A tryptophan on a strand, the lone aromatic in a site rich in leucine and valine, marks the surface addressed here on a ParB/Sulfiredoxin domain-containing protein from Streptosporangiales. The structures are predictions, and every statement about binding is inferred from them rather than measured.

Target sequence: MSGDATGTTSHDTDHDPYDQVFVLLGWAWDVALAARAAARYPVTRANVSEIGALGALIRIDDDYAETVDLSRPLLAVPLPEVRTPIVIDGWHRIHKARQTGVTELPVIFLDGDDERACRLMGGGIKRRW

Starting 76-residue minibinder: QEVFFDNLSPATRRLLQAFLAVFQRAAEGLKGPRRDAALRRIREFFDIFSSDDKSPEEYQPAFEALTELYPSLRAQ

Modelled complex:
Amino acid sequence: MSGDATGTTSHDTDHDPYDQVFVLLGWAWDVALAARAAARYPVTRANVSEIGALGALIRIDDDYAETVDLSRPLLAVPLPEVRTPIVIDGWHRIHKARQTGVTELPVIFLDGDDERACRLMGGGIKRRW
Amino acid sequence: QEVFFDNLSPATRRLLQAFLAVFQRAAEGLKGPRRDAALRRIREFFDIFSSDDKSPEEYQPAFEALTELYPSLRAQ
């Protein structure tokens, strides 16, 4: 298994189909809930080098990554604490895109209300420390 | 410095530093020696991820330790 985002998404079906939580650096999101919310949003496109900036920290199963469908949009949420969107589903698609020279991928960006609704943990906020 | 500039693009470095700033604010809410230790640890991460001269052996354990930083701040 690959990076520190070990709260494996439901889209990594060969590892843990019950674990639909994406975890990154102390944040966690319910990916299934976010995916349902995503139906309300347009599909846009993003540059892989920009949207995948934390890719070195994400664990990738190389064999699984060869099988993913690049036409299925990535799912990203705003992370206001660091003022950037974070991909919470599709890191294997980002990996495959990099390996095969694809520079853009389809992506759905949720807004802040839906990010807050999907957030299970995170932010290092003082009320939990 | 050759290898990990590619792996630590400027965008990645800025994002890691932004996460560390969030962790620093959380650590400032801790008390006593635990606060001081957490702030020192976070400073070490800032130094590592701001540096161009770290070896792969230094970055790899730092990435792994970084994923455990948040739980360590919450313990207590």
């Amino acid at each position: 298994m690959s990076g520190d985002a070990t709260g494996t998404t439901s889209h990594d079906t060969d590892h843990d189909p019950y674990d639909q939580v994406f975890v990154l650096l102390g944040w966690a999101w319910d990916v299934a809930l976010a995916a349902r919310a995503a139906a309300r949003y347009p599909v846009t496109r993003a540059n892989v080098s920009e949207i995948g900036a934390l890719g070195a920290l994400i664990r990738i199963d190389d064999d699984y990554a060869e099988t993913v469908d690049l036409s299925r949009p990535l799912l990203a949420v705003p992370l206001p604490e660091v003022r950037t969107p974070i991909v919470i589903d599709g890191w294997h698609r980002i990996h495959k895109a990099r390996q095969t020279g694809v520079t853009e991928l389809p992506v759905i960006f949720l807004d802040g209300d839906d990010e807050r609704a999907c957030r299970l943990m995170g932010g290092g906020i003082k009320r939990r420390w | 410095q050759e290898v990990f500039f590619d792996n630590l693009s400027p965008a990645t470095r800025r994002l890691l530093q932004a996460f560390l700033a969030v962790f620093q604010r959380a650590a400032e809410g801790l008390k006593g020696p635990r606060r001081d230790a957490a702030l020192r640890r976070i400073r070490e991460f800032f130094d590592i991820f701001s540096s161009d001269d770290k070896s792969p052996e230094e970055y790899q354990p730092a990435f792994e330790a970084l994923t455990e930083l948040y739980p360590s701040l919450r313990a207590q």

Binder helix 1 lays F19 against target W27 and its hydrophobic neighbors, while helix 3 reaches target L25, G26 and L57. Each variant makes substitutions in the parent sequence, the best binder so far.

Variant 1 combines F19M and L73Y. F19 contacts target L25, W27, L79 and V82, while L73 in helix 3 has no steady partner. The modelled interaction gets weaker, and both are dropped. No reliable placement emerges, so blaming the lost ring is only a guess.

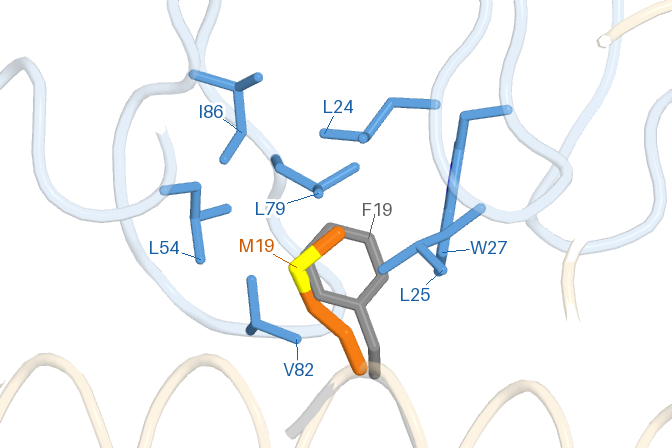
F19M near target L25, W27, L79 and V82, with the old side chain gray, the new one orange and target residues blue. Dashes in these pictures mark polar contacts in a single prediction; some don't hold up in repeat predictions, and the text doesn't count them.

Variant 2 carries T12A and R74L. T12 in helix 1 touches target A53 and hydrogen-bonds to its backbone; R74 in helix 3 grazes target M121. The calculation favors the pair, which enters the parent sequence. A12 still touches A53, without the bond, and L74 skims target G26 and G124. The binder shifts, trading some hydrophobic contacts for others and linking its E57 to target R59 by a salt bridge. This reseating may explain the gain.

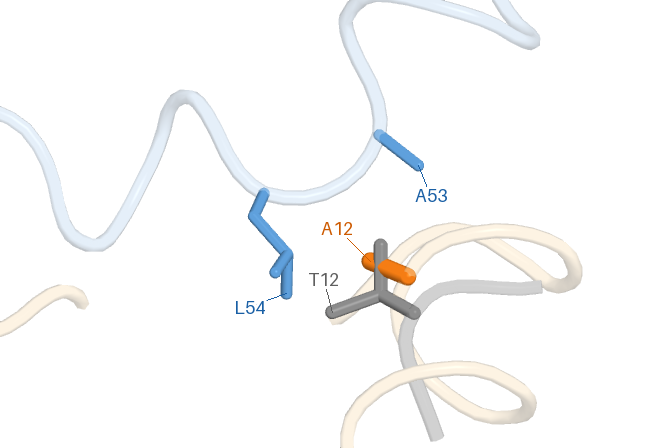
T12A beside target A53 and L54.

In variant 3, R34K in helix 2 and P71F in helix 3 replace residues with no lasting target contact. The result is disfavored by the calculation and discarded. F71 reaches target M121, but the binder docks differently, which obscures each substitution's part.

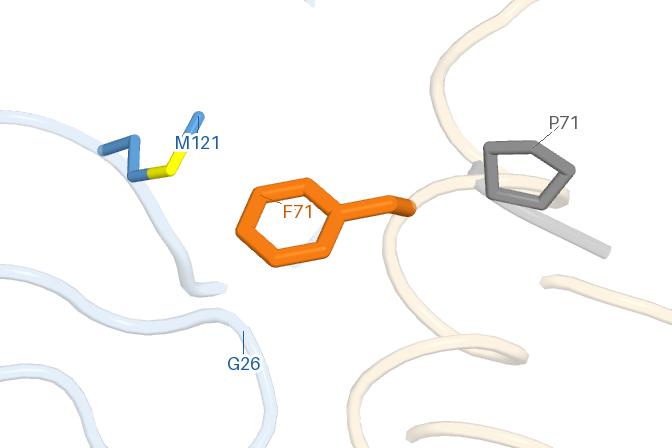
P71F near target G26 and M121, with the old binder laid onto the new pose.

Variant 4 introduces F49Y and K54R. F49 in helix 2 rests on target L57, and loop residue K54 brushes target A56 and L57. The modelled interaction gets much weaker, so the parent sequence stands. The binder cannot be placed with confidence; a hydroxyl pressed against leucine is one possible cause.

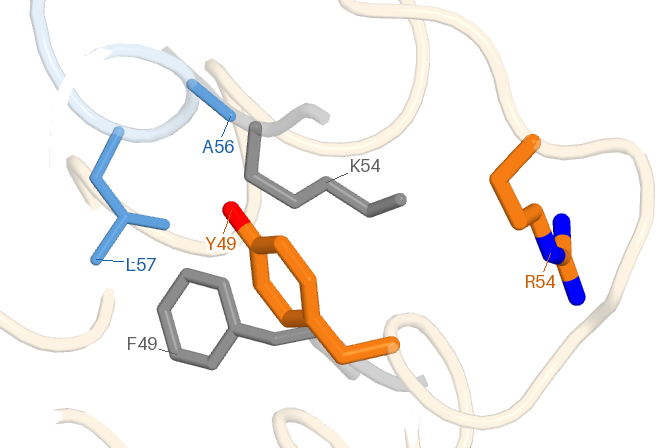
F49Y and K54R with target A56 and L57.

Variant 5 makes T67Q, Y70S and P71F in helix 3, where none of the old residues now holds a steady contact. The modelled interaction gets stronger, and all three are kept. Q67 and S70 touch target L25 and hydrogen-bond to the backbones of L25 and G26, respectively, while F71 covers target V23, G26 and M121. The pose shifts, and binder E64 pairs with target R59. Polar side chains plausibly suit this loop's available backbone, though the credit is shared.

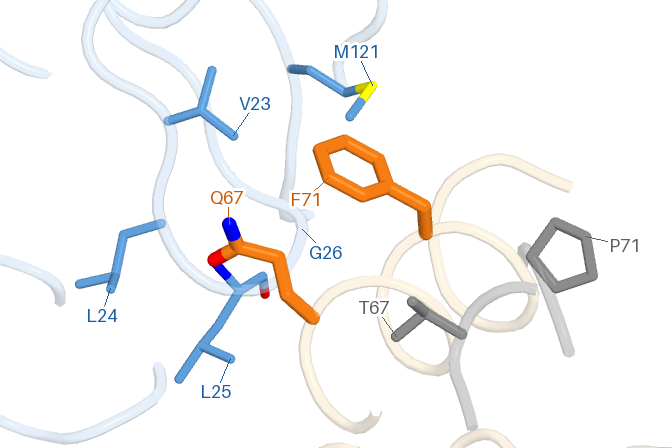
T67Q and P71F near target V23, L25, G26 and M121, with the old binder laid onto the new pose.

Variant 6 brings F4V, F19W and F63Y. Loop residue F4 skims target A56 and R59, F19 sits in the W27 patch, and F63 in helix 3 meets target L25 and L57. The calculation strongly disfavors the set, and none is retained. W19 reaches target L24 and I86 and bonds to the L25 backbone but leaves V82; Y63 keeps the same partners. The larger ring may disturb the fit, since binder L8 also loses target L57.

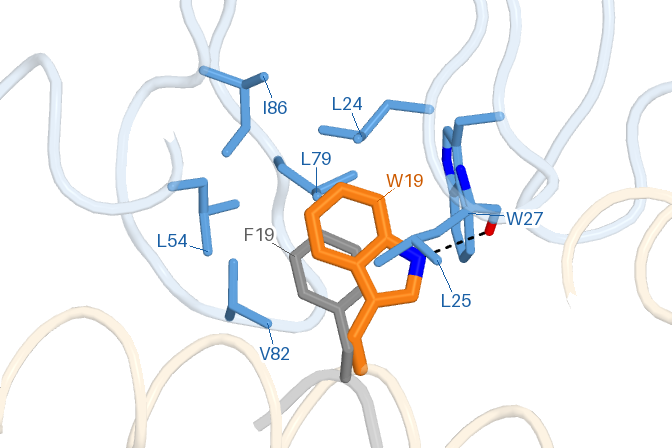
F19W among target L24, L25, W27, L79, V82 and I86.

Variant 7 comprises V22A, E64K and F71N. V22 in helix 1 touches target E81, E64 pairs with target R59, and F71 covers target V23, G26 and M121. A much weaker modelled interaction rules it out. None of the new residues holds a contact. Lysine probably repels the arginine, while alanine and asparagine offer less nonpolar surface.

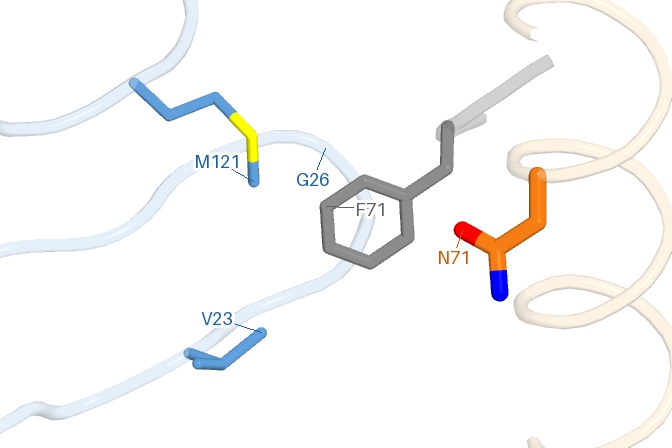
F71N with target V23, G26 and M121.

Variant 8 pairs E2K with L16W. Loop residue E2 forms a salt bridge with target R59, and L16 in helix 1 lies against target L54 and L57. It is heavily disfavored by the calculation and set aside. The bridge disappears, W16 retains only L57, and the binder shifts. Charge reversal and excess bulk could both contribute.

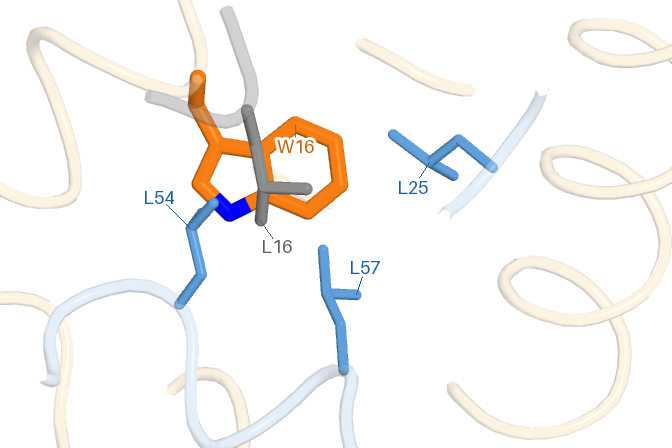
L16W near target L25, L54 and L57.

Variant 9 contains Q1Y, F5P and Q67V. In the opening loop, Q1 bonds backbone to backbone with target D62, and F5 contacts target G55, A56 and R98; Q67 bonds to target L25. The modelled interaction weakens sharply, leaving the parent sequence in place. Y1 and P5 disengage, V67 only grazes L25, and the shifted binder loses its E64 salt bridge. Valine's side chain cannot hydrogen-bond, which may be part of the cost.

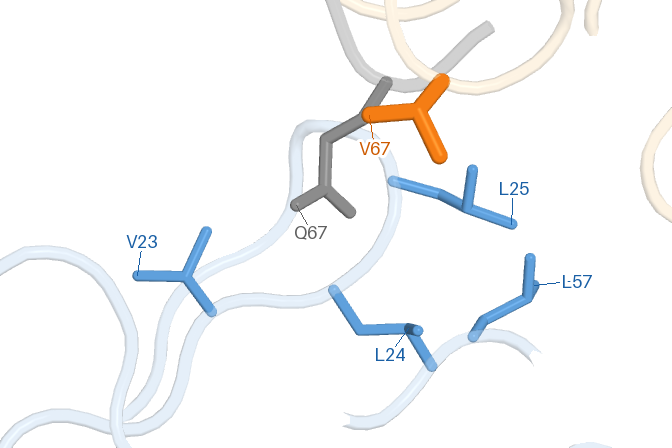
Q67V near target V23, L24, L25 and L57.

Variant 10 makes D6E, at a loop residue brushing target A56, and L66I, where helix 3 rests on target L25. The calculation disfavors it, and neither substitution stays. E6 has no steady partner, I66 scarcely reaches L25, and binder S70 loses L25. Branching nearer the backbone seems to fit less well here.

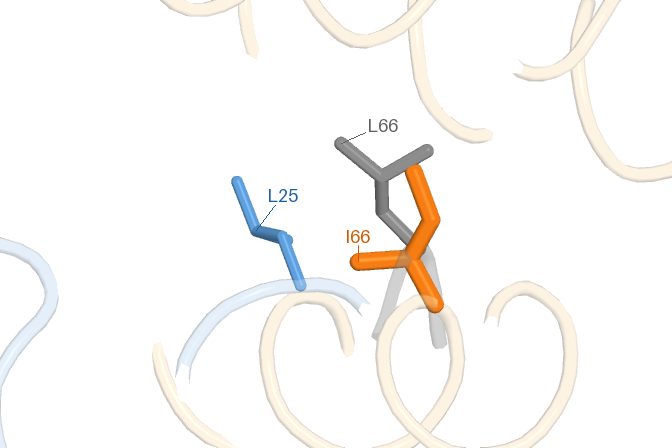
L66I beside target L25.

In variant 11, Q1H and L16M replace the partners of target D62 and of target L54 and L57, respectively. The modelled interaction is essentially unchanged, and the parent sequence stays. H1 loses the backbone bond, but M16 keeps both leucines, suggesting that a flexible hydrophobic chain can stand in here.

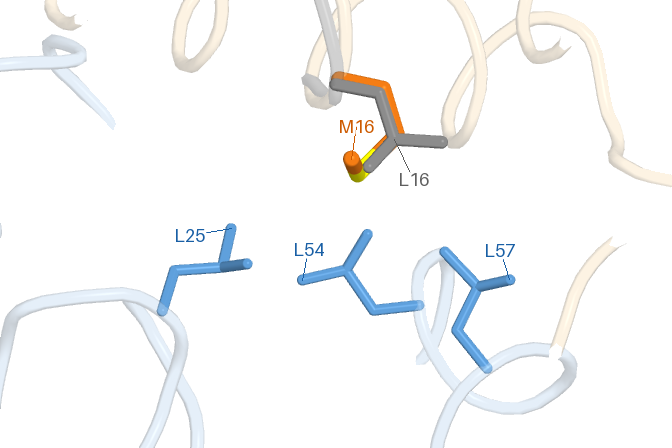
L16M with target L25, L54 and L57.

Variant 12 carries F23K and P56L. F23 in helix 1 touches target L25, while P56 in helix 3 has no steady contact. The modelled interaction strengthens, giving a new parent sequence. K23 hydrogen-bonds to the L25 backbone and L56 meets target A56, although binder S70 loses its bond to target G26. Either new contact could account for the gain.

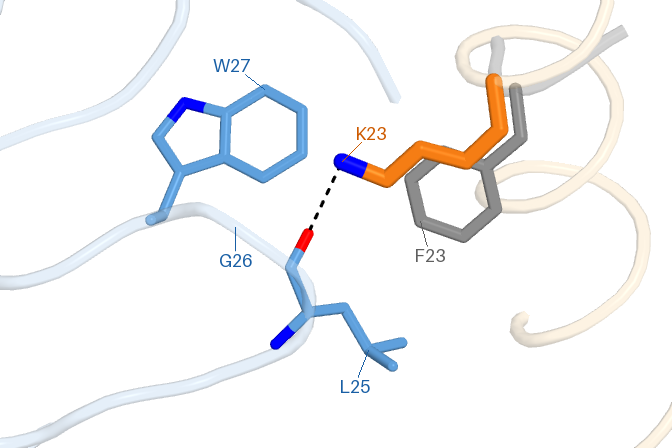
F23K beside target L25, G26 and W27.

Variant 13 joins F19L to Q67Y. F19 now contacts target L24, L25, W27, L79, V82 and I86, and Q67 touches L24 and L25 while bonding to the latter's backbone. The calculation strongly disfavors this pair, which is dropped. The binder adopts another pose with neither new residue engaged, plausibly because two anchors go at once.

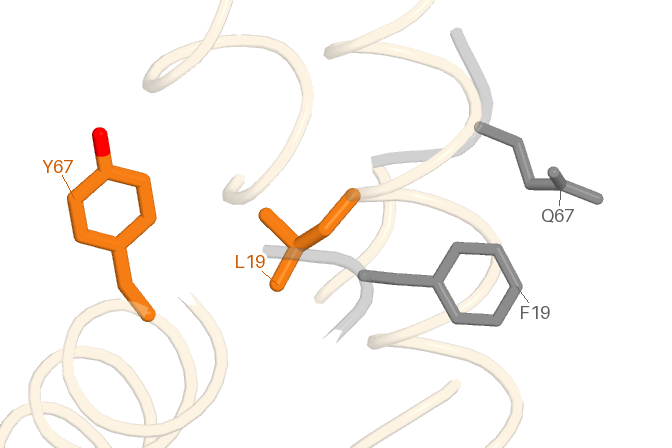
F19L and Q67Y, with the old binder laid onto the new pose and no target residue close enough to draw.

Variant 14 introduces L56K and F71W. L56 rests on target A56, and F71 on target V23 and M121. The modelled interaction gets weaker, so neither is adopted. K56 only skims A56, and W71 finds no stable contact. Lysine may be too polar for its spot, or tryptophan too large.

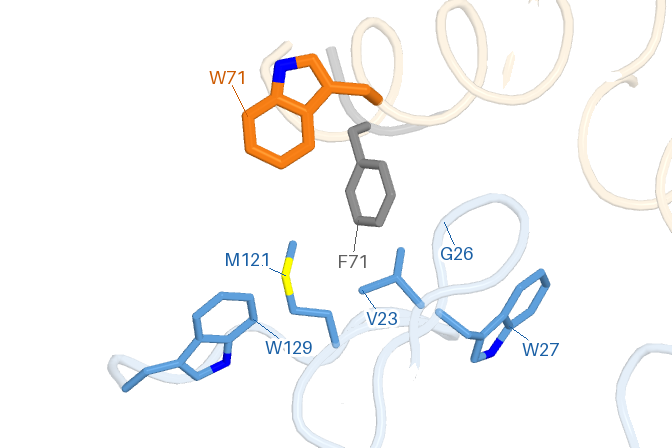
F71W near target V23, G26, W27, M121 and W129.

Variant 15 makes Q60R and S70A in helix 3. Q60 hydrogen-bonds to the backbone of target A56, and S70 touches target L25. The modelled interaction becomes far weaker, and the parent sequence is retained. With no dependable pose, contacts cannot explain the loss.

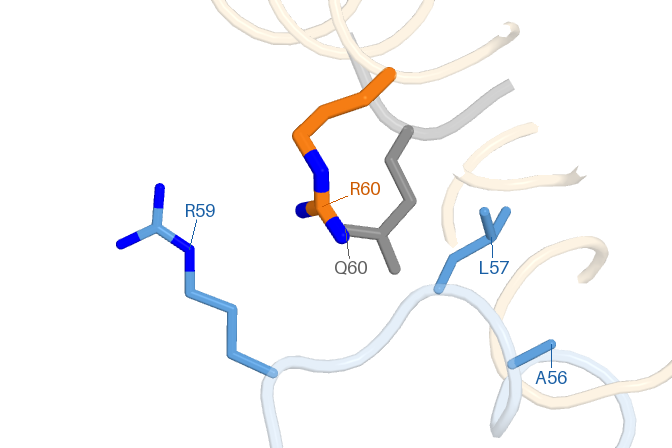
Q60R near target A56, L57 and R59, with the variant laid onto the earlier design's pose.

Variant 16 combines Q60R, again at the partner of target A56, with L15I in helix 1, where leucine contacts target L54, V82 and T84. The pair is favored by the calculation and carried forward. I15 keeps L54 and T84; R60 preserves the backbone bond and adds target L57, perhaps through its long aliphatic stem. Arginine is thus acceptable here, which casts suspicion on S70A in the preceding variant.

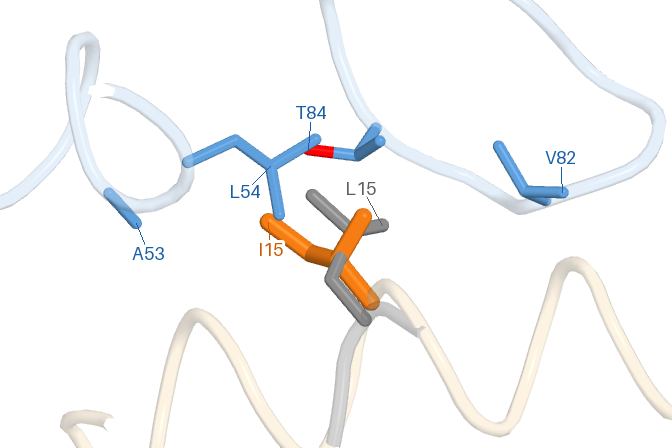
L15I among target A53, L54, V82 and T84.

Variant 17 has L56Y, at the contact with target A56, and Q67M, at the bond to target L25. The calculation disfavors it by a wide margin, and it is discarded. Y56 hardly reaches A56, and binder R60 loses its bond there. M67 touches target L24 and L25 without bonding, so nonpolar contact appears not to repay the lost hydrogen bonds.

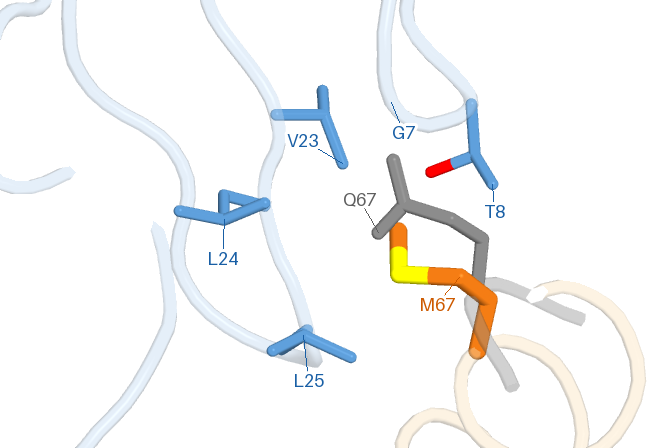
Q67M near target V23, L24 and L25.

Variant 18 couples A12M with E64D. A12 touches target A53, and E64 pairs with target R59. The modelled interaction weakens, and the parent sequence holds. M12 extends to target L54 and L57, D64 keeps the salt bridge, and binder F63 loses target L24. Methionine may crowd the interface despite its added contacts.

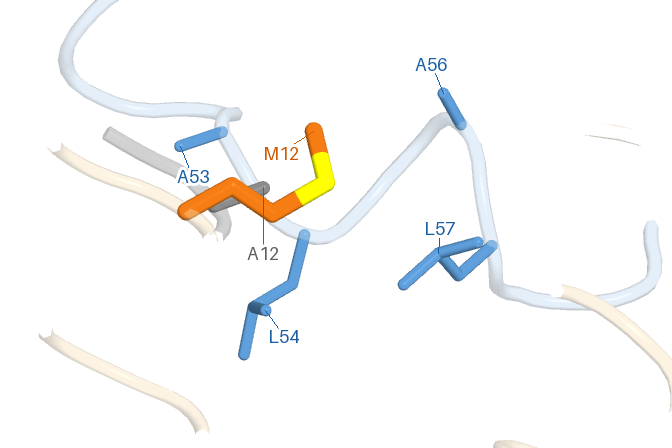
A12M with target A53, L54, A56 and L57.

Variant 19 makes E64D, L74A and A75L in helix 3. E64 pairs with target R59, L74 lies on target G26 and M121, and A75 grazes target K126. The modelled interaction gets stronger, and all three are kept. D64 and A74 retain those partners, L75 brushes M121 and K126, and binder Q76 gains a backbone hydrogen bond to K126. A better-seated helix end may be responsible. Since E64D is tolerated here, A12M looks the likelier liability in variant 18.

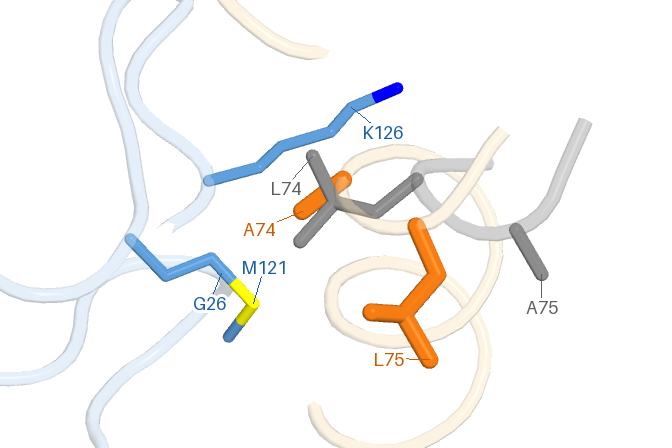
L74A and A75L near target G26, M121 and K126.

Variant 19 is the best design overall, with a confidently predicted interface and a far stronger modelled interaction than the start. It carries T12A, L15I, F23K, P56L, Q60R, E64D, T67Q, Y70S, P71F, R74A and A75L.

Final sequence: QEVFFDNLSPAARRILQAFLAVKQRAAEGLKGPRRDAALRRIREFFDIFSSDDKSLEEYRPAFDALQELSFSLALQ

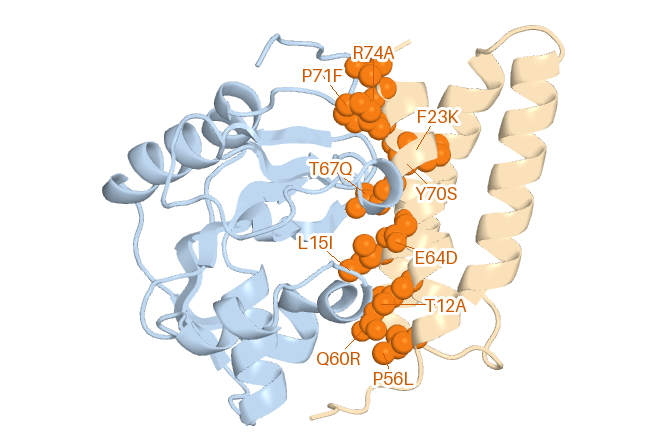
The whole final complex, with the target pale blue, the binder pale orange and side chains that differ from the start as orange spheres.

Against this target, the predictions favor a hydrophobic center bordered by hydrogen bonds to the target backbone. On binder helix 1, that means phenylalanine at 19 for the patch of target L25, W27, L79, V82 and I86, medium aliphatic chains at 15 and 16 for target L54, and a small residue at 12. Helix 3 adds nonpolar contacts through L56, F63, L66 and F71. The favored polar residues are binder K23 and Q67 for the backbone of target L25, S70 alongside, R60 for the backbone of target A56, and an acid at 64 for target R59.

The predictions disfavor variants that replace F19 or Q67, swap the acids facing target R59 for lysine, or put tryptophan at 16, 19 or 71. Because substitutions always come in groups, each single-position preference remains an inference.